The binder covered a surface of the Coenzyme Q-binding protein COQ10 START domain-containing protein (Terrabacteria group) made of largely nonpolar strand and helix faces, bordered by charged side chains. All structures and binding effects described here came from computation rather than measurement.

Target sequence: MRYQFDSLSSVLLAAIERGTLMTSTGTNSAKTTEFEQSITVDAPADGIFDFISDVKNVPQYLPTVKNAQPQEGERIRTQGQAGEREYDSDGHFRVDEQARRLEWGSDGENDYSGWLEVQDDGAERSQVKVHIHYSPRPETLQRMVEHSPNGSFESVMDEGISKTLQSIKQICEGKGGKEEIEANK

Starting binder (64 residues): QKFKRMTEEEFYEMLDELLDELEKELKKAGGDKEKKLAIFEKYSFILFQVIFLYMMFGSSSNNQ

In silico complex, binder last:
């Protein structure tokens, strides 16, 4: 398996080296601007969603964020550090409590969007799914690919989504995380 | 209280700075494959988080 020459990483790297970017070849293997993953969390869906959607909890699953505060409406202020650079910015995402869904969307000049959903899967078990649409500038994409062990921007996004979902799972299933979620209600 | 949104230019500056740091750390690791993998995994997650936060926090008012 490790020696397959037709893996997604190999195909994507070859396409970038030839200057063929963002092209679907009629399969699901081409580099794409869509990323989607789900994870099973052994906890009630309402508790998981309450944890994720409580802005003050963002640092627990996105650790570059050091502080996050709700603001008026659906606005959020985040403060944190990425590498050596500090940031302090505001934004927002939409909350649909009944659907257990968070959404963030593109503005008129940027082509990015995403959502997160928490669905009941029975027996105090839930599915947490994340979908992200984004394509960076070509030169930034090239730098990211050059440093990836499997040669793809997709791997950076897939691993990041996976780590975030794993953190949510561990917190919501853990002794402290489970108790903390219910105590915060 | 007024907050400053992360501009697209600031966002890409942050990504470039992170990639510069990654390059420096990879050079320091030399031929140590396990060290290089750990360094990449660390910076990959930081890069992802900056991208994700920009999407959530840079989108709704970026009118420049």
């Amino acid at each position: 398996m490790r020696y397959q020459f037709d893996s997604l990483s190999s195909v994507l790297l070859a396409a970038i080296e030839r200057g063929t970017l963002m092209t679907s070849t009629g399969t699901n293997s081409a580099k794409t601007t869509e990323f989607e993953q789900s994870i099973t969390v052994d906890a009630p869906a309402d508790g998981i969603f309450d944890f994720i959607s409580d802005v003050k909890n963002v640092p627990q699953y996105l650790p570059t964020v050091k502080n996050a505060q709700p603001q008026e409406g659906e606005r959020i202020r985040t403060q944190g550090q990425a590498g050596e650079r500090e940031y302090d910015s505001d934004g927002h995402f939409r909350v649909d409590e009944q659907a257990r869904r968070l959404e963030w969307g593109s503005d008129g000049e940027n082509d990015y969007s995403g959502w997160l959903e928490v669905q009941d899967d029975g027996a105090e078990r839930s599915q947490v799914k994340v979908h992200i649409h984004y394509s960076p500038r070509p030169e930034t994409l090239q730098r990211m690919v050059e440093h990836s062990p499997n040669g793809s921007f997709e791997s950076v996004m897939d691993e990041g989504i996976s780590k975030t979902l794993q953190s949510i799972k561990q917190i919501c299933e853990g002794k402290g995380g489970k108790e903390e979620i219910e105590a915060n209600k | 209280q007024k907050f400053k949104r992360m501009t697209e230019e600031e966002f890409y500056e942050m990504l470039d700075e992170l990639l510069d740091e990654l390059e420096k750390e990879l050079k320091k690791a030399g031929g140590d494959k396990e060290k290089k993998l750990a360094i990449f995994e660390k910076y990959s997650f930081i890069l992802f988080q900056v991208i994700f936060l920009y999407m959530m926090f840079g989108s709704s008012s970026n009118n420049q």

The binder's first helix formed salt bridges with target R85 and R143. Its second laid hydrophobic side chains against target W104, Y112, I132, Y134 and M157. Each variant was compared with the parent, the best design up to that point. Substitutions always refer to the binder.

## Variant 1

Against the parent, M6L/D16E/L18K/F40M lost heavily on predicted affinity. Binder F40 had packed against target H147, S148 and P149, whereas methionine kept only P149. Lysine at 18 gave up leucine's contact with target A82, and the pose shifted. Reduced nonpolar packing was a plausible cause, although no substitution was tested alone.

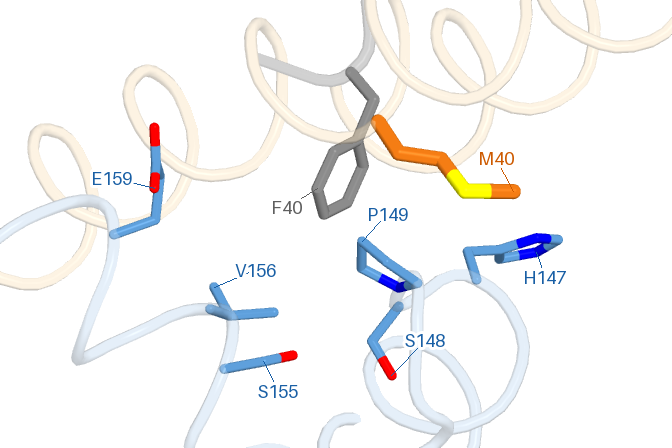
F40M near target H147, S148 and P149, with the old side chain gray, the new one orange and target residues blue. Only one of the repeated predictions is pictured each time, with dashes for its possible hydrogen bonds; the discussion ignores those that don't recur across predictions.

## Variant 2

With D16N/L19V, the modelled complex was about as stable as before. Asparagine replaced the salt bridge to target R143 with a hydrogen bond, and the shorter valine kept R143 but lost target M144. The charge at binder position 16 therefore seemed dispensable.

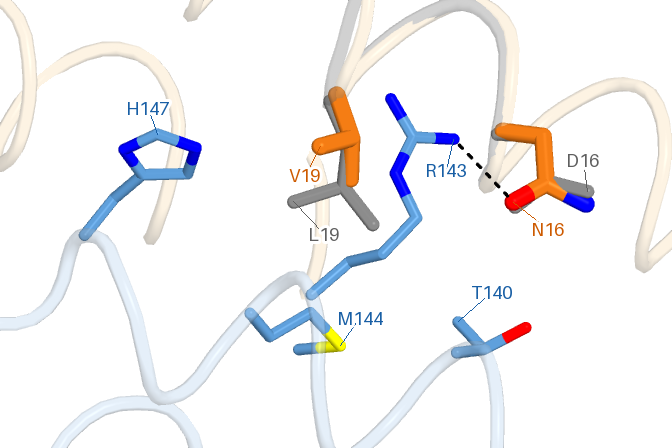
L19V and D16N beside target T140, R143, M144 and H147.

## Variant 3

Swapping in K4R/E17D/F48Y/M56E left a binder predicted to be about equally good. Aspartate at 17 preserved the salt bridge to target R85, and tyrosine at 48 kept target M157, G160 and I161 but not I132. Glutamate at 56 traded packing on target F93 and W104 for a salt bridge with R75, which may have compensated.

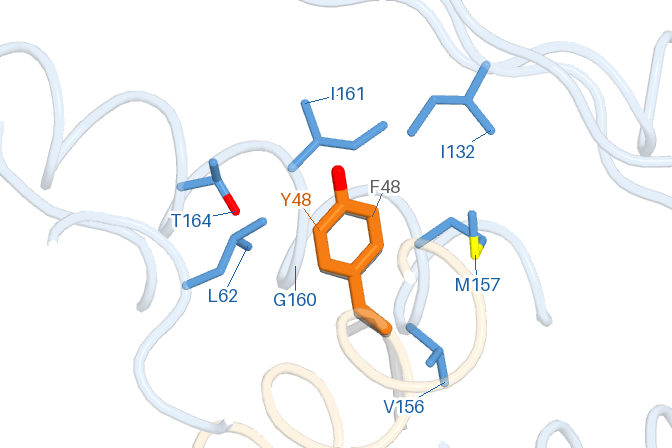
F48Y among target I132, M157, G160 and I161.

## Variant 4

When F3Y/F11N/L22M/S60T was set against the parent, its computed binding was essentially indistinguishable. Binder position 3 left target Q71, R77 and D90 and only grazed D88. Asparagine at 11 lost target Y134, while methionine at 22 retained H147. Neither original phenylalanine appeared essential.

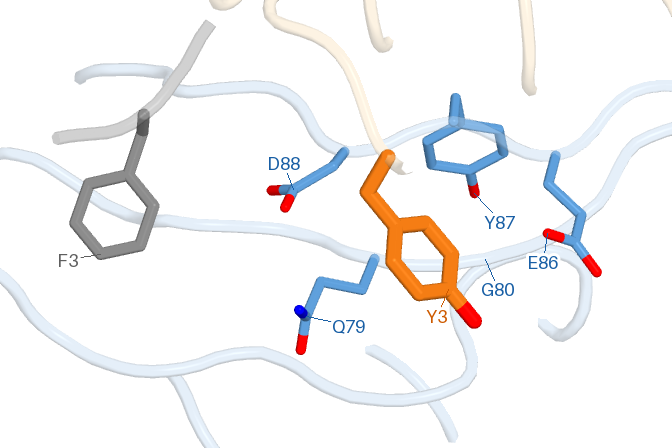
F3Y near target Q79, Y87 and D88, with the old binder overlaid on the new pose.

## Variant 5

F3L/Y54L was predicted to be a neutral change. Leucine at 3 lay against target R77 and D88. Leucine at 54 kept tyrosine's contact with target Y112 and added N110 and Y134, but binder F11 and Y12 lost their interactions with Y134. These gains and losses may have cancelled.

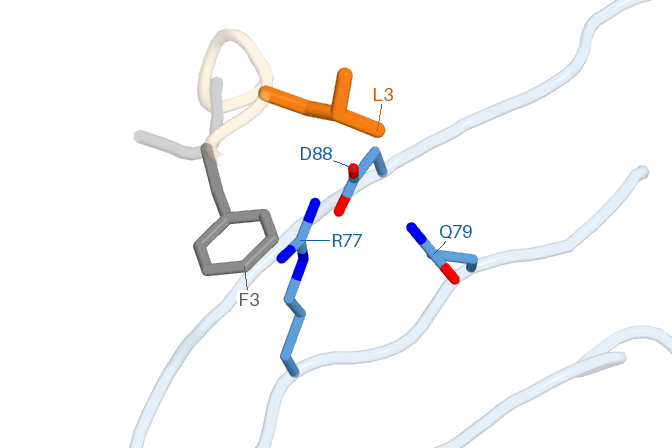
F3L near target R77, Q79 and D88, with the old binder superimposed on the new pose.

## Variant 6

R5F/M56I roughly tied with the parent on predicted affinity. Phenylalanine at 5 removed a positive charge close to target R75 and packed on R75, D90 and G91. Isoleucine at 56 lost target F93, gained I76 and G91, and kept W104 and the backbone hydrogen bond to H92. Relieving the like-charge pairing brought no evident net benefit.

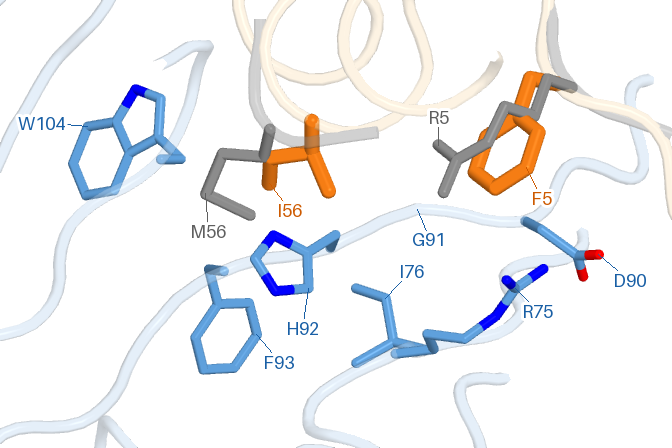
M56I and R5F with target R75, D90, H92 and W104.

## Variant 7

On acquiring F48V/L53M, the binder formed a complex predicted to be less stable. Valine kept target M157 and G160 but could not reach I132 or I161, and methionine kept target Y87 but lost V65. Binder F52 also left target W104. The second helix apparently packed less well with this combination, though neither substitution could be blamed individually.

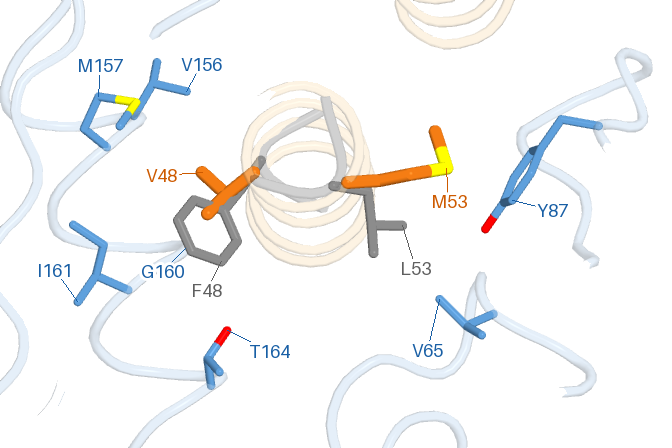
F48V and L53M with target V65, Y87, M157, G160 and I161.

## Variant 8

Introducing F45L/L47A/F48L/Q64W gave a far weaker predicted binder. In the parent, binder F45 had packed on target P63, G160 and K163, and F48 on I132, M157, G160 and I161. The variant could not be placed reliably on the target, so its contacts were unknown. Shrinking three nearby hydrophobic side chains at once may have removed too much support.

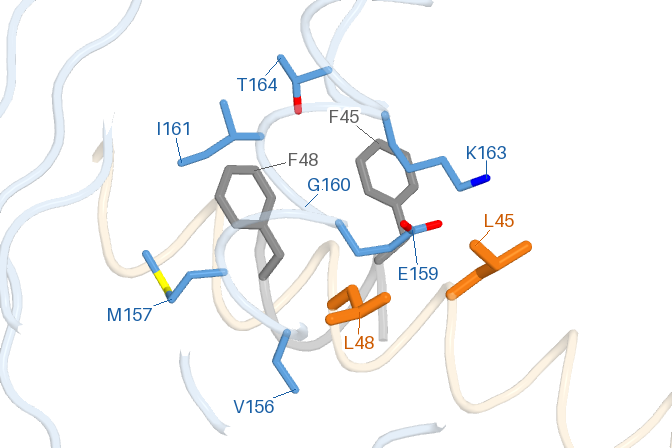
F48L and F45L near target M157, G160, I161 and K163.

## Variant 9

The computed binding of E13L/L19W was inferior to the parent's. Leucine at 13 still touched target R85 but could not form glutamate's salt bridge. Tryptophan at 19 left target R143 and M144 for H147, S148 and P149. The pose moved, and binder Y12 lost its hydrogen bonds to target Y134 and R137. The indole may have been too large for the original site.

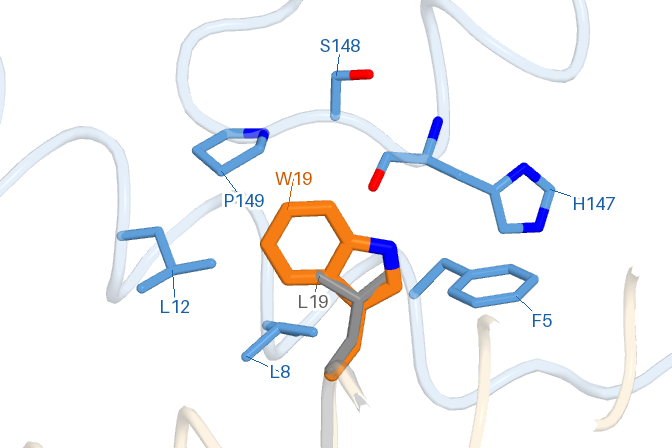
L19W near target H147, S148 and P149, with the old binder overlaid on the new pose.

## Variant 10

K4S/F48L was predicted to weaken binding. Serine at 4 gained a backbone hydrogen bond with target D90, but leucine at 48 lost target I132. Binder F45 and I51 also lost target G160 and M157, respectively, suggesting that the second helix sat less snugly in this variant.

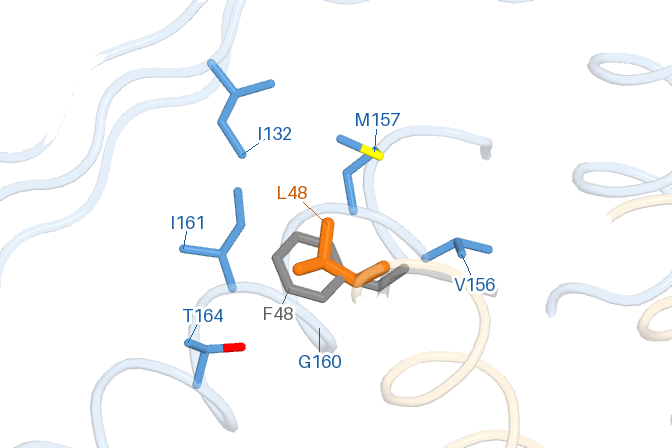
F48L beside target I132, M157, G160 and I161.

## Variant 11

Against the parent, M55S/S61A lost on predicted affinity. Binder M55 had reached target Y112, I132 and Y134, whereas the small, polar serine touched only Y112. Position 61 made no stable contact in either form, so underfilling the hydrophobic site at 55 was the likelier cause.

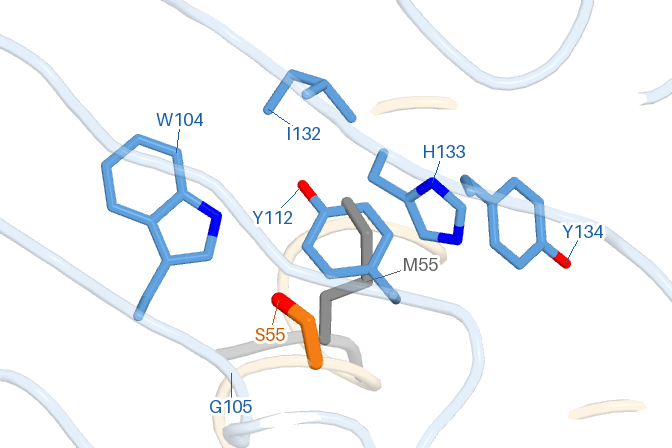
M55S with target Y112, I132 and Y134.

## Variant 12

With L19F/M55I, the modelled complex was more stable, and this variant became the parent. Phenylalanine kept leucine's contacts with target R143 and M144 and extended to H147. Isoleucine retained target Y112 and Y134 and exchanged I132 for S113. A flat ring may have suited the target helix, and a branched hydrophobe the strands, but their contributions were not separated.

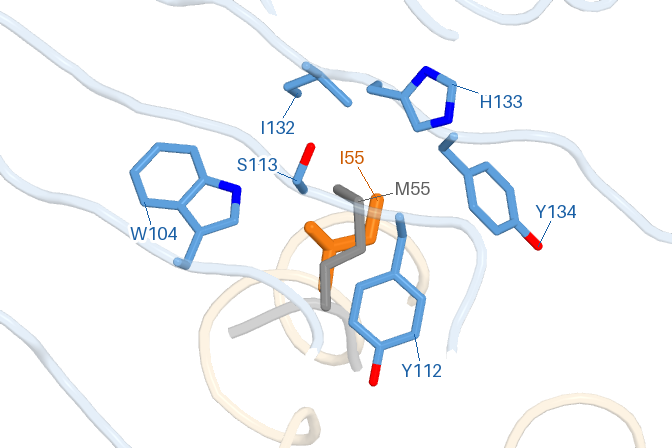
M55I among target Y112, S113, I132 and Y134.

## Variant 13

Swapping in I51L/I55L left a weaker predicted binder. Leucine at 51 kept target Y134 and exchanged M157 for Y112. Leucine at 55 lost target Y112, S113 and Y134 and merely brushed G105. Because leucine and isoleucine are isomers, the result pointed to shape, rather than hydrophobicity alone, as important here.

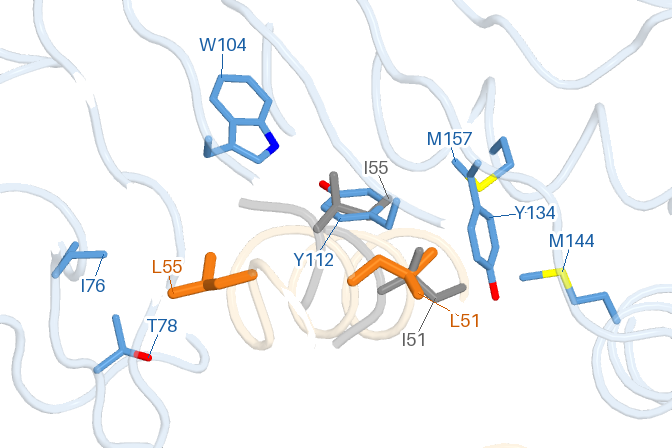
I55L and I51L near target W104, Y112, Y134 and M157.

## Variant 14

F3Y/R5A/F45Y/S59D could hardly be distinguished from the parent in computed binding. Tyrosine at 45 kept target G160 and K163 but lost P63, while tyrosine at 3 added target D90. Positions 5 and 59 formed hydrogen bonds to target D90 and Y112 through their own backbones, interactions that need no particular side chain.

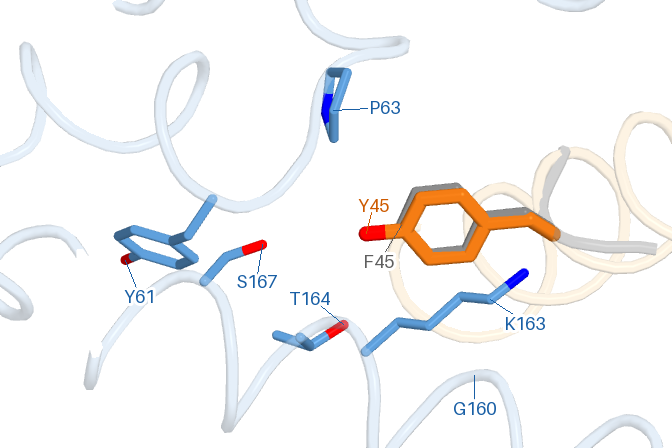
F45Y beside target P63, G160 and K163.

## Variant 15

L22Q/E41Q/F48V/F57L was predicted to improve binding and was carried forward. Glutamine at 22 kept target H147. Glutamine at 41 packed on target E159 without the charge that had opposed it in several earlier variants. Leucine at 57 moved from target I76, T78, G91 and F93 to Y87 and S89, and valine at 48 gave up target I161.

F48V had also appeared in the weaker variant 7, so its effect either depended on context or was outweighed here. The contacts did not single out a cause for the gain.

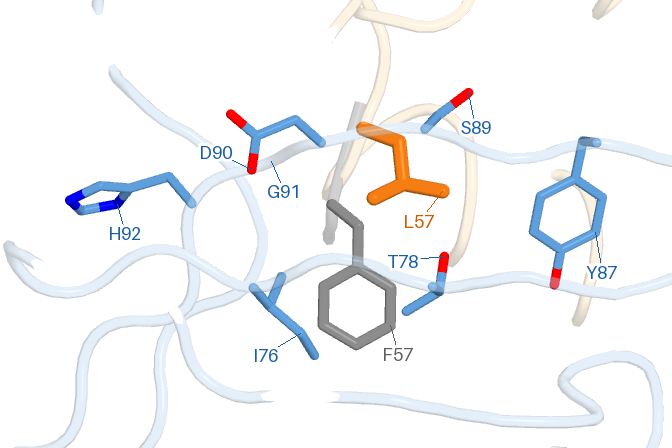
F57L with target I76, T78, Y87 and S89.

## Variant 16

Against the new parent, F11V/K33L/K36R/F40D lost heavily on predicted affinity. Binder F40 had packed on target S148, P149, S155, V156 and E159, whereas aspartate kept only P149 and brought a negative charge to an already acidic site. Positions 33 and 36 made no stable contacts. Valine at 11 lost target Y134, but that loss had been tolerated in variant 4, leaving F40D the likeliest cause.

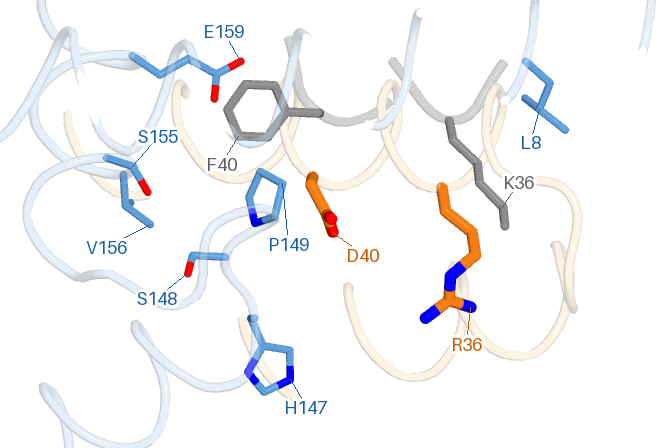
F40D and K36R near target S148, P149, V156 and E159.

## Final design

The best design overall was variant 15, which carried L19F/L22Q/E41Q/F48V/M55I/F57L. It was predicted to bind far better than the start, and its interface was modelled with confidence.

Final binder: QKFKRMTEEEFYEMLDELFDEQEKELKKAGGDKEKKLAIFQKYSFILVQVIFLYIMLGSSSNNQ

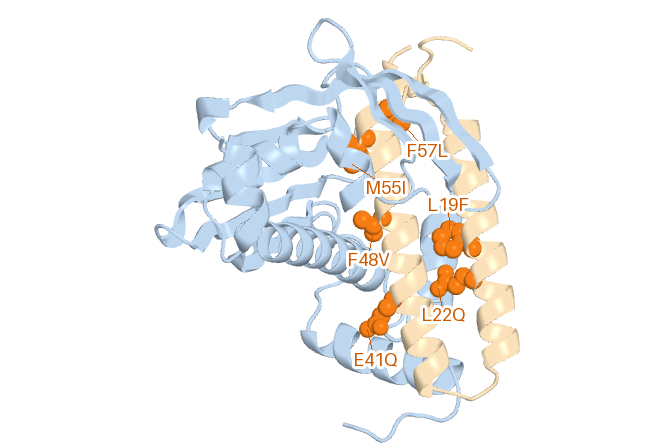
The whole final complex, with the target pale blue, the binder pale orange and side chains that differ from the start as orange spheres.

## What the predictions favored

The predictions favored a well-fitted hydrophobic face on the binder's second helix. This comprised F40 at target P149 and V156, an aromatic residue at 45 against K163, F52 against L62 and I132, and isoleucines at 51 and 55 against the patch formed by W104, Y112 and Y134. Position 48, facing target M157 and G160, accepted phenylalanine or tyrosine, and valine only in the final combination, alongside Q41 and L57.

On the first helix, the favored arrangement was phenylalanine at 19 across target R143, M144 and H147, with acidic residues at 13, 20 and 23 paired with target R85 and R143. Binder positions 3, 5 and 56 tolerated varied side chains.

The changes to avoid, each seen only in combination, were replacing F40 with methionine or aspartate, placing tryptophan at 19, putting serine or leucine at 55, and shrinking positions 45, 47 and 48 together.